Q: The target is tubulin-folding cofactor A-like isoform X1 from Lolium, possibly just one domain of it.

Target sequence: MATLRSLKIKTSTCMRVARELRSYEEVVGREAAKTAVMKNRGADLDDLKQQQENVLAESRMMVPDCHKRLDAAVADLKATLAELMR

Starting minibinder: MSDKEKVQAFIKALQKGDKEEIQRLINSADPFVAILLFIAYLVFQAKNTEDPEEKKELIKFFKDGPAYKLLEKVLNQ

Folding the sequences together gives this model.
């Protein structure tokens, strides 16, 4: 049985996952832009480049996982609200 | 329709008790819009509940977290 408390909790979960996804997407966008700039300038920054590529790769790995978690959380929230509105 | 317009339509559907339109908007919503619609539902409940404990809980939920600001940002864009 759906309750208002359950809806509040599920809404909070969705917002947290959406915020995480946005955060990873922002890192991906920022670090990809920095990598493109360095490549165009021919910078020889072996250590810095390695560090930035590691951050970008980690963030890219997290985006699909966050999408899956967000989709699941939103589907659960939609089902809960539909039950409340019956 | 923009995200703002979708939220406004949902609020109007809640006020009218138009269950078919409520369901249509929920079913067609992408995940971000869906979150906004659920926040709007909770605001509606906070305004309309006759249970003072429920009202206090909902007001606290909005004061302690980012939900109301997120909704307000979209509605004021």
């Amino acid at each position: 049985m759906a309750t208002l408390r359950s809806l509040k909790i599920k809404t909070s979960t969705c917002m947290r996952v959406a915020r995480e996804l946005r955060s990873y997407e922002e890192v991906v966008g920022r670090e990809a832009a920095k990598t493109a700039v360095m490549k165009n300038r021919g910078a020889d920054l072996d250590d810095l480049k390695q560090q930035q590529e590691n951050v970008l790769a980690e963030s890219r790995m997290m985006v699909p996982d966050c999408h899956k978690r967000l989709d699941a959380a939103v589907a659960d929230l939609k089902a809960t609200l539909a039950e409340l509105m019956r | 329709m923009s995200d703002k317009e979708k939220v406004q339509a949902f609020i109007k559907a809640l006020q009218k008790g138009d269950k078919e339109e409520i369901q249509r908007l929920i079913n067609s919503a992408d995940p971000f819009v869906a979150i906004l619609l659920f926040i709007a539902y909770l605001v509606f409940q906070a305004k309309n509940t006759e249970d003072p404990e429920e009202k206090k809980e909902l007001i606290k939920f909005f004061k302690d977290g980012p939900a109301y600001k997120l909704l307000e940002k979209v509605l004021n864009q």

How does this design sit on the target?

A: All structures and binding effects here are model predictions, not experimental findings. The binder lies against two target helices. Its helix 2 meets the target's Lys78, Leu81 and Met85 through Ile22 and Ile26. Its helix 3 runs along a nonpolar strip: Pro31 by the target's Leu70 and Val74, Ile35 by Cys14, Phe38 by Leu77 and Leu81, and Tyr41 and Leu42 by Leu7. Helix 4 covers the target's Leu4 and Lys8, with a salt bridge from binder Glu57 to that lysine, and helix 5 rests on its Met15. This design is the reference until a variant improves on it.

Q: What happens with N27L and L42Y together?

A: Predicted affinity falls, and both changes are dropped. Asn27 in helix 2 only grazes the target's Lys78, while Leu42 in helix 3 sits against its Leu7. The variant cannot be placed reliably on the target. Tyrosine may be too bulky there, but either change could be responsible.

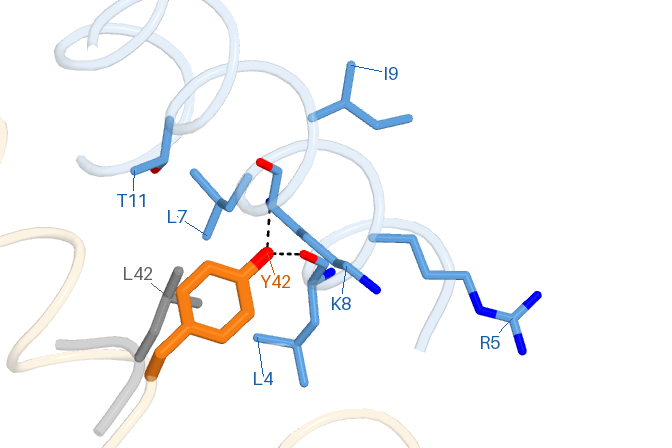
L42Y near the target's Leu4, Leu7, Lys8 and Thr11, with the old side chain in gray, the new one in orange and target residues in blue. These views use one predicted model apiece and draw its polar contacts as dashes; the discussion ignores those that don't recur across predictions.

Q: What about I26L?

A: Predicted affinity rises, making this the reference. Like isoleucine, leucine at this helix 2 position hydrogen-bonds through the backbone to the target's Lys78 and touches Leu81, though it loses the packing against Lys78. Binder Lys19 gains a hydrogen bond to the target's Met85 backbone and Leu42 reaches its Leu4, while Pro31 leaves its Val74 and Tyr41 its Met85. Leucine suits helices well and may let this one settle more comfortably.

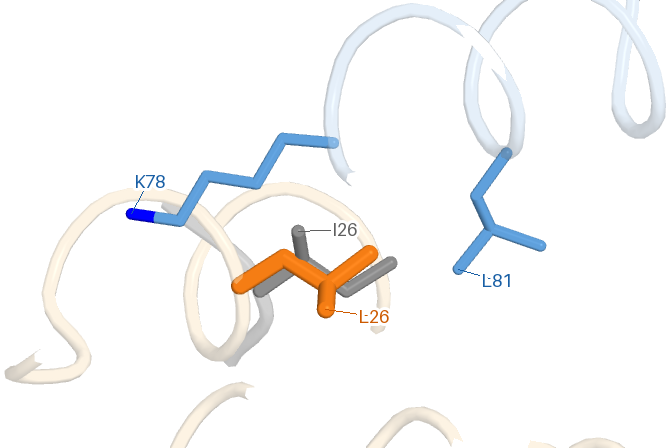
I26L beside the target's Lys78 and Leu81.

Q: And L42Q?

A: There is a large fall in predicted affinity. Leu42 nestles among the target's Leu4, Leu7 and Lys8, whereas the glutamine variant has no dependable binding arrangement. A polar amide is probably a poor match for that greasy patch. Leucine stays.

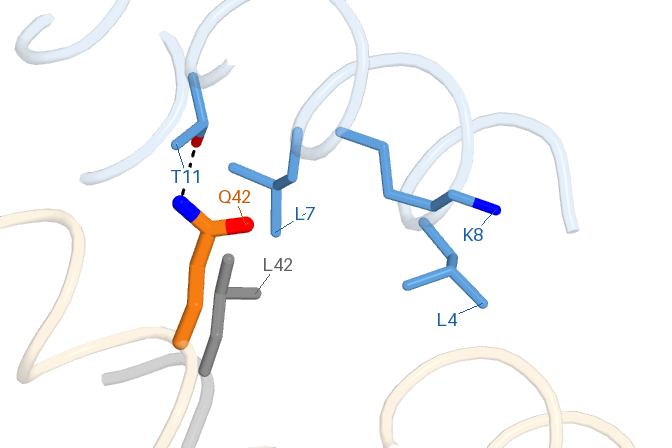
L42Q with the target's Leu4, Leu7, Lys8 and Thr11.

Q: How does F61T fare?

A: Predicted affinity falls, so Phe61 is kept. Both residues touch the target's Lys8 from helix 4. In the variant, binder Phe62 joins in, while Pro66 loses the target's Met15. A broad ring likely covers lysine's hydrocarbon stem better than a small, polar threonine.

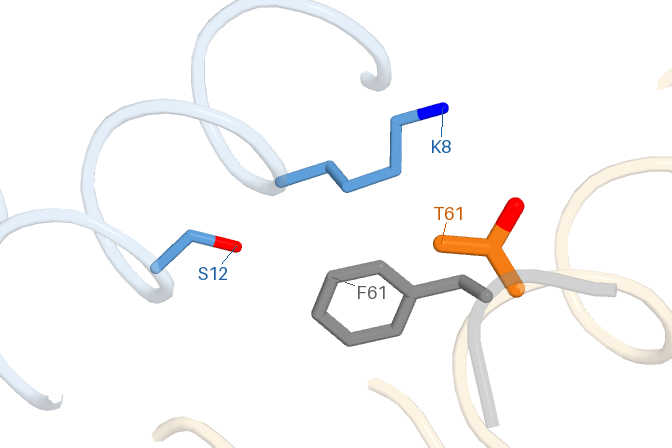
F61T next to the target's Lys8 and Ser12.

Q: What does L42M do?

A: It lowers predicted affinity and is set aside. Methionine keeps the target's Leu7 and reaches Thr11, but gives up leucine's contacts with Leu4 and Lys8. Binder Tyr41 regains the target's Met85. Being nonpolar seems insufficient here, and leucine's branched shape may matter too.

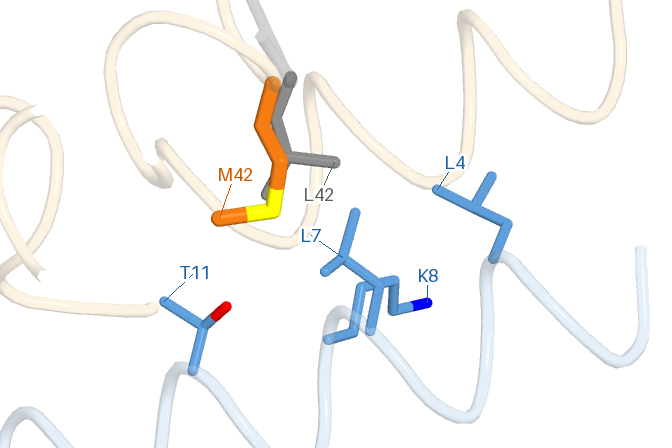
L42M among the target's Leu4, Leu7, Lys8 and Thr11.

Q: What comes of pairing Q23M with E57D?

A: Predicted affinity rises, and both enter the reference. Gln23 in helix 2 only brushes the target's Ala82, whereas methionine lies against Ala82 and Met85. In helix 4, the shorter Asp57 preserves the salt bridge to the target's Lys8. Binder Leu26 now leans on the target's Lys78, though Leu42 and Leu58 lose its Leu4, and Pro66 its Met15. The added nonpolar cover at position 23 is a plausible cause, but neither change appears alone.

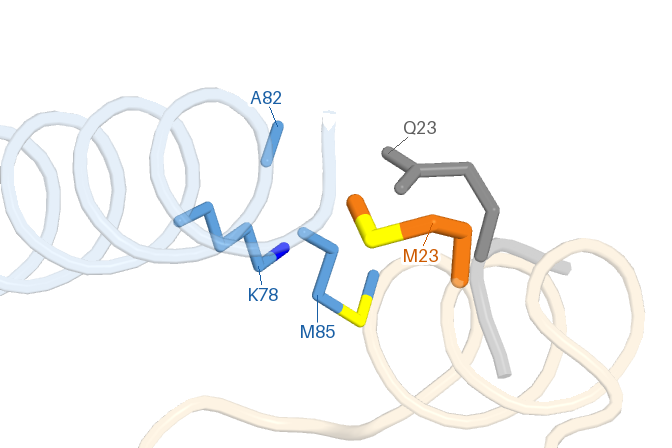
Q23M by the target's Lys78, Ala82 and Met85.

Q: And F38Y with E54R?

A: Predicted affinity falls steeply, and neither is kept. Phe38 in helix 3 sits against the target's Leu77, Lys78 and Leu81, and Glu54 in helix 4 touches its Leu4. The variant's placement is too uncertain to assign contacts. A hydroxyl among leucines could be costly, as could a positive charge in the region of the target's Lys8, and this pair cannot distinguish them.

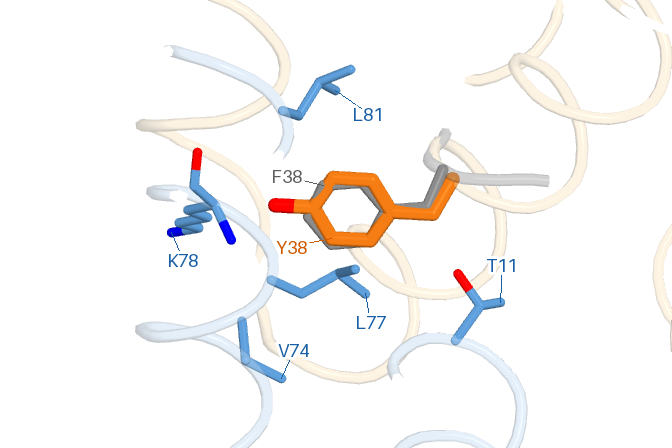
F38Y with the target's Thr11, Val74, Leu77, Lys78 and Leu81.

Q: What is the effect of K60E?

A: Predicted affinity is essentially unchanged, and the reference stands. Neither residue at this helix 4 position makes lasting contact with the target, which probably explains why reversing the charge matters so little. Binder Phe32 picks up the target's Ala18, Leu21 and Leu70, and Leu26 stops leaning on its Lys78, with no net benefit.

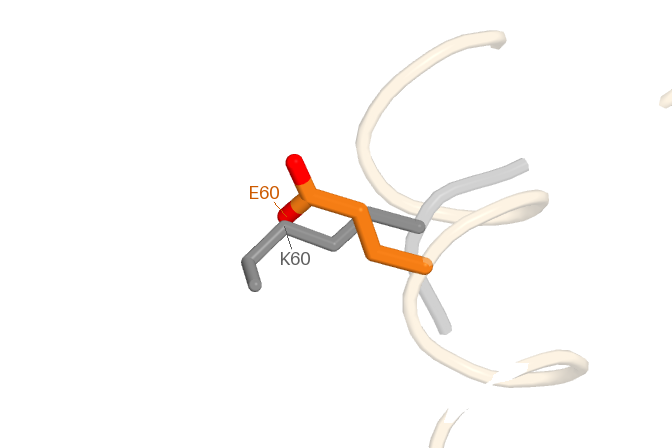
K60E, with no target residue near enough to show.

Q: How about I22Y plus Y41L?

A: The pair brings a sharp fall in predicted affinity and is discarded. In helix 2, Tyr22 touches the target's Met85 as isoleucine does. In helix 3, Leu41 keeps the target's Leu81 but loses tyrosine's reach to Leu7. Binder Met23 also leaves the target's Ala82, while Leu58 regains its Leu4. Losing a ring that spans both target helices may hurt, as may extra bulk at position 22, but the effects are not separated.

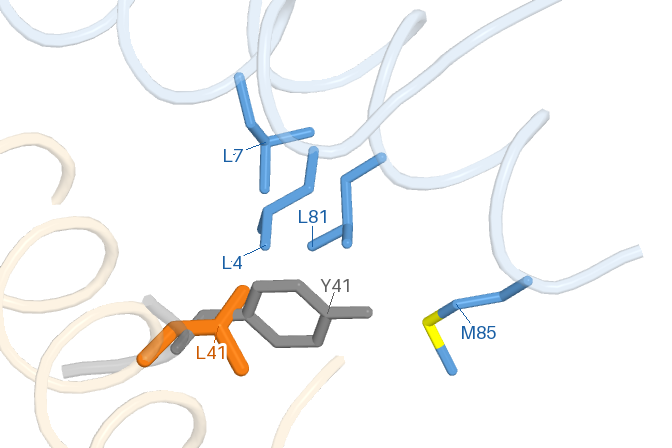
Y41L near the target's Leu4, Leu7, Leu81 and Met85.

Q: What does F38Y do alone?

A: Predicted affinity again falls a long way, so Phe38 remains. Its fit against the target's Leu77, Lys78 and Leu81 gives way to an unreliable placement. The added hydroxyl is thus enough for a large loss, perhaps through crowding or burial without a partner. What E54R would do alone stays unknown.

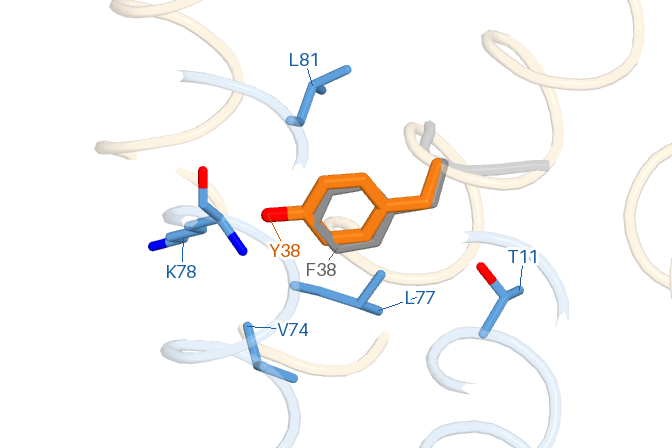
F38Y amid the target's Thr11, Val74, Leu77, Lys78 and Leu81.

Q: And L58V?

A: With valine, predicted affinity falls, and leucine is retained. Leu58 in helix 4 skims the target's Leu4 and Lys8, while Val58 has no consistent contact. Binder Phe32 gains the target's Ala18 and Leu70, and Pro66 its Met15, while Leu26 loses packing with its Lys78. Such light contacts hardly explain the loss. Valine's poorer fit in helices may contribute.

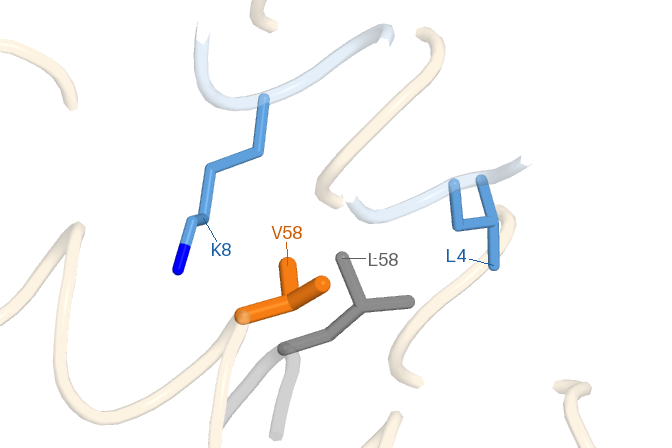
L58V near the target's Leu4 and Lys8.

Q: What happens with F38I?

A: Predicted affinity rises, and Ile38 joins the reference. It keeps the target's Leu77 and Leu81, trading Lys78 for Leu7. Binder Ala29 gains a backbone hydrogen bond to the target's Lys78, Ile35 meets its Val74, and Pro66 its Met15. A smaller nonpolar side chain may allow the surrounding surfaces to close together.

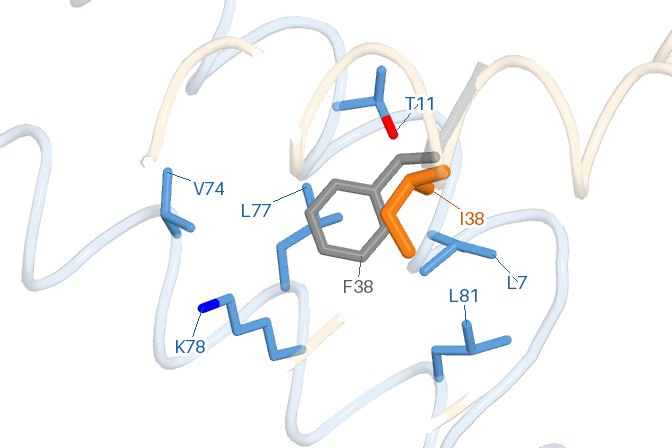
F38I with the target's Leu7, Thr11, Val74, Leu77, Lys78 and Leu81.

Q: How does L42Q fare in this reference?

A: Predicted affinity falls, though less severely than before, and Leu42 stays. Glutamine keeps the target's Leu7 and hydrogen-bonds to Thr11, but loses leucine's contact with Lys8, as does binder Leu58. The new bond apparently cannot repay the lost nonpolar packing.

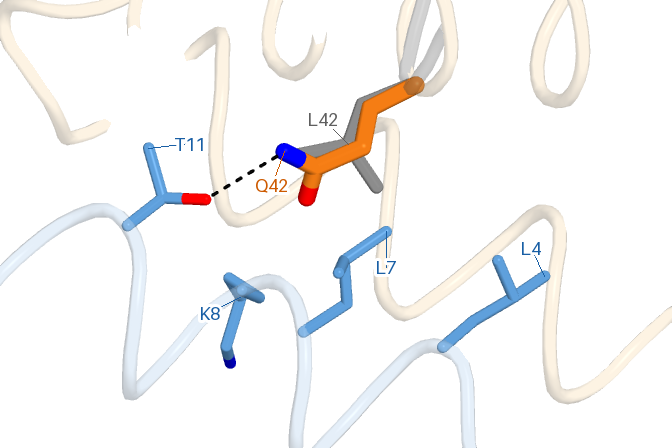
L42Q beside the target's Leu4, Leu7, Lys8 and Thr11.

Q: What about E54D?

A: Predicted affinity holds about level, so Glu54 is kept. Both acids touch the target's Leu4. Binder Leu42 shifts from the target's Lys8 to Thr11, and Asp57 settles against that lysine as Leu58 leaves it. Side-chain length seems to matter little between these two acids.

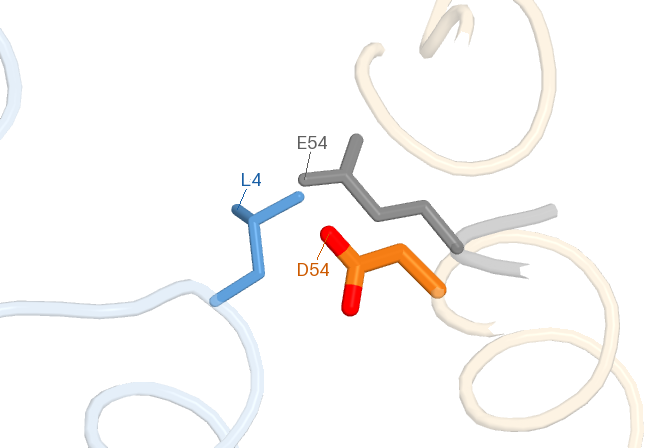
E54D beside the target's Leu4.

Q: And I38A?

A: Predicted affinity hardly moves, and Ile38 remains. Alanine keeps the target's Leu77 but loses Leu7 and Leu81. Binder Phe10, Leu26 and Ala34 gain the target's Met85, Ala82 and Lys78 respectively, while Lys19 loses its Met85 and Ile35 its Val74. These shifts may compensate. The result suggests that isoleucine's advantage over phenylalanine owes more to shedding bulk than to touching Leu7.

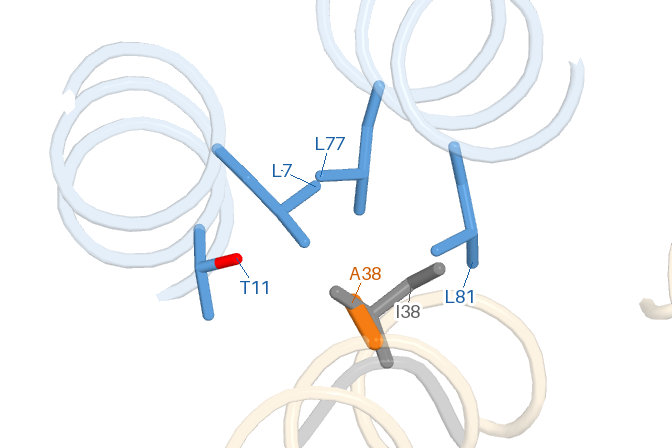
I38A with the target's Leu7, Thr11, Leu77 and Leu81.

Q: What do Q45M and L70M do together?

A: They leave predicted affinity about the same and are not adopted. Binder position 45 in helix 3 still touches the target's Leu4, and binder position 70 in helix 5 still touches its Met15. Both sites may be tolerant, although opposing effects could cancel.

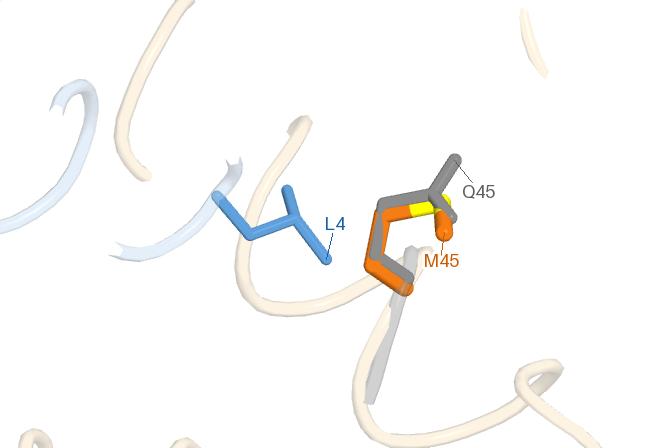
Q45M next to the target's Leu4.

Q: Which design is best overall?

A: The one carrying Q23M, I26L, F38I and E57D. Its predicted affinity is far above the starting design's, and its interface is modelled with confidence.

Final sequence: MSDKEKVQAFIKALQKGDKEEIMRLLNSADPFVAILLIIAYLVFQAKNTEDPEEKKDLIKFFKDGPAYKLLEKVLNQ

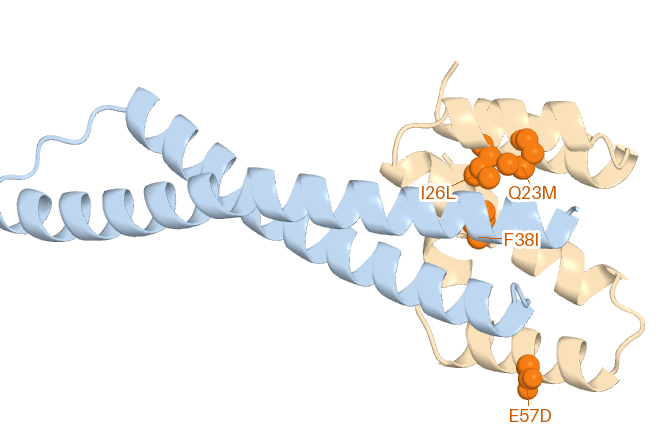
The final complex, with the target in pale blue, the binder in pale orange and side chains that differ from the start as orange spheres.

Q: What does this target want from a binder?

A: The predictions favor well-fitted nonpolar side chains along its two helices. In binder helix 3, that means a modest one at position 38, isoleucine or alanine, facing the target's Leu77, and leucine at 42 against its Leu7 and Lys8. Tyr41 spans the target's Leu7 and Leu81, though its value is not isolated.

In helix 2, they favor Leu26 by the target's Lys78 and Leu81, with Ile22 and Met23 by its Met85 and Ala82. In helix 4, Phe61 and Leu58 cover the target's Lys8 and are best not shrunk. Met23 and Asp57 are supported only as a pair. Binder Pro31, Ile35 and helix 5 complete the surface, while positions 54 and 60 tolerate E54D and K60E.

The predictions argue against tyrosine at 38, glutamine or methionine at 42, threonine at 61, valine at 58, and the combinations N27L with L42Y and I22Y with Y41L.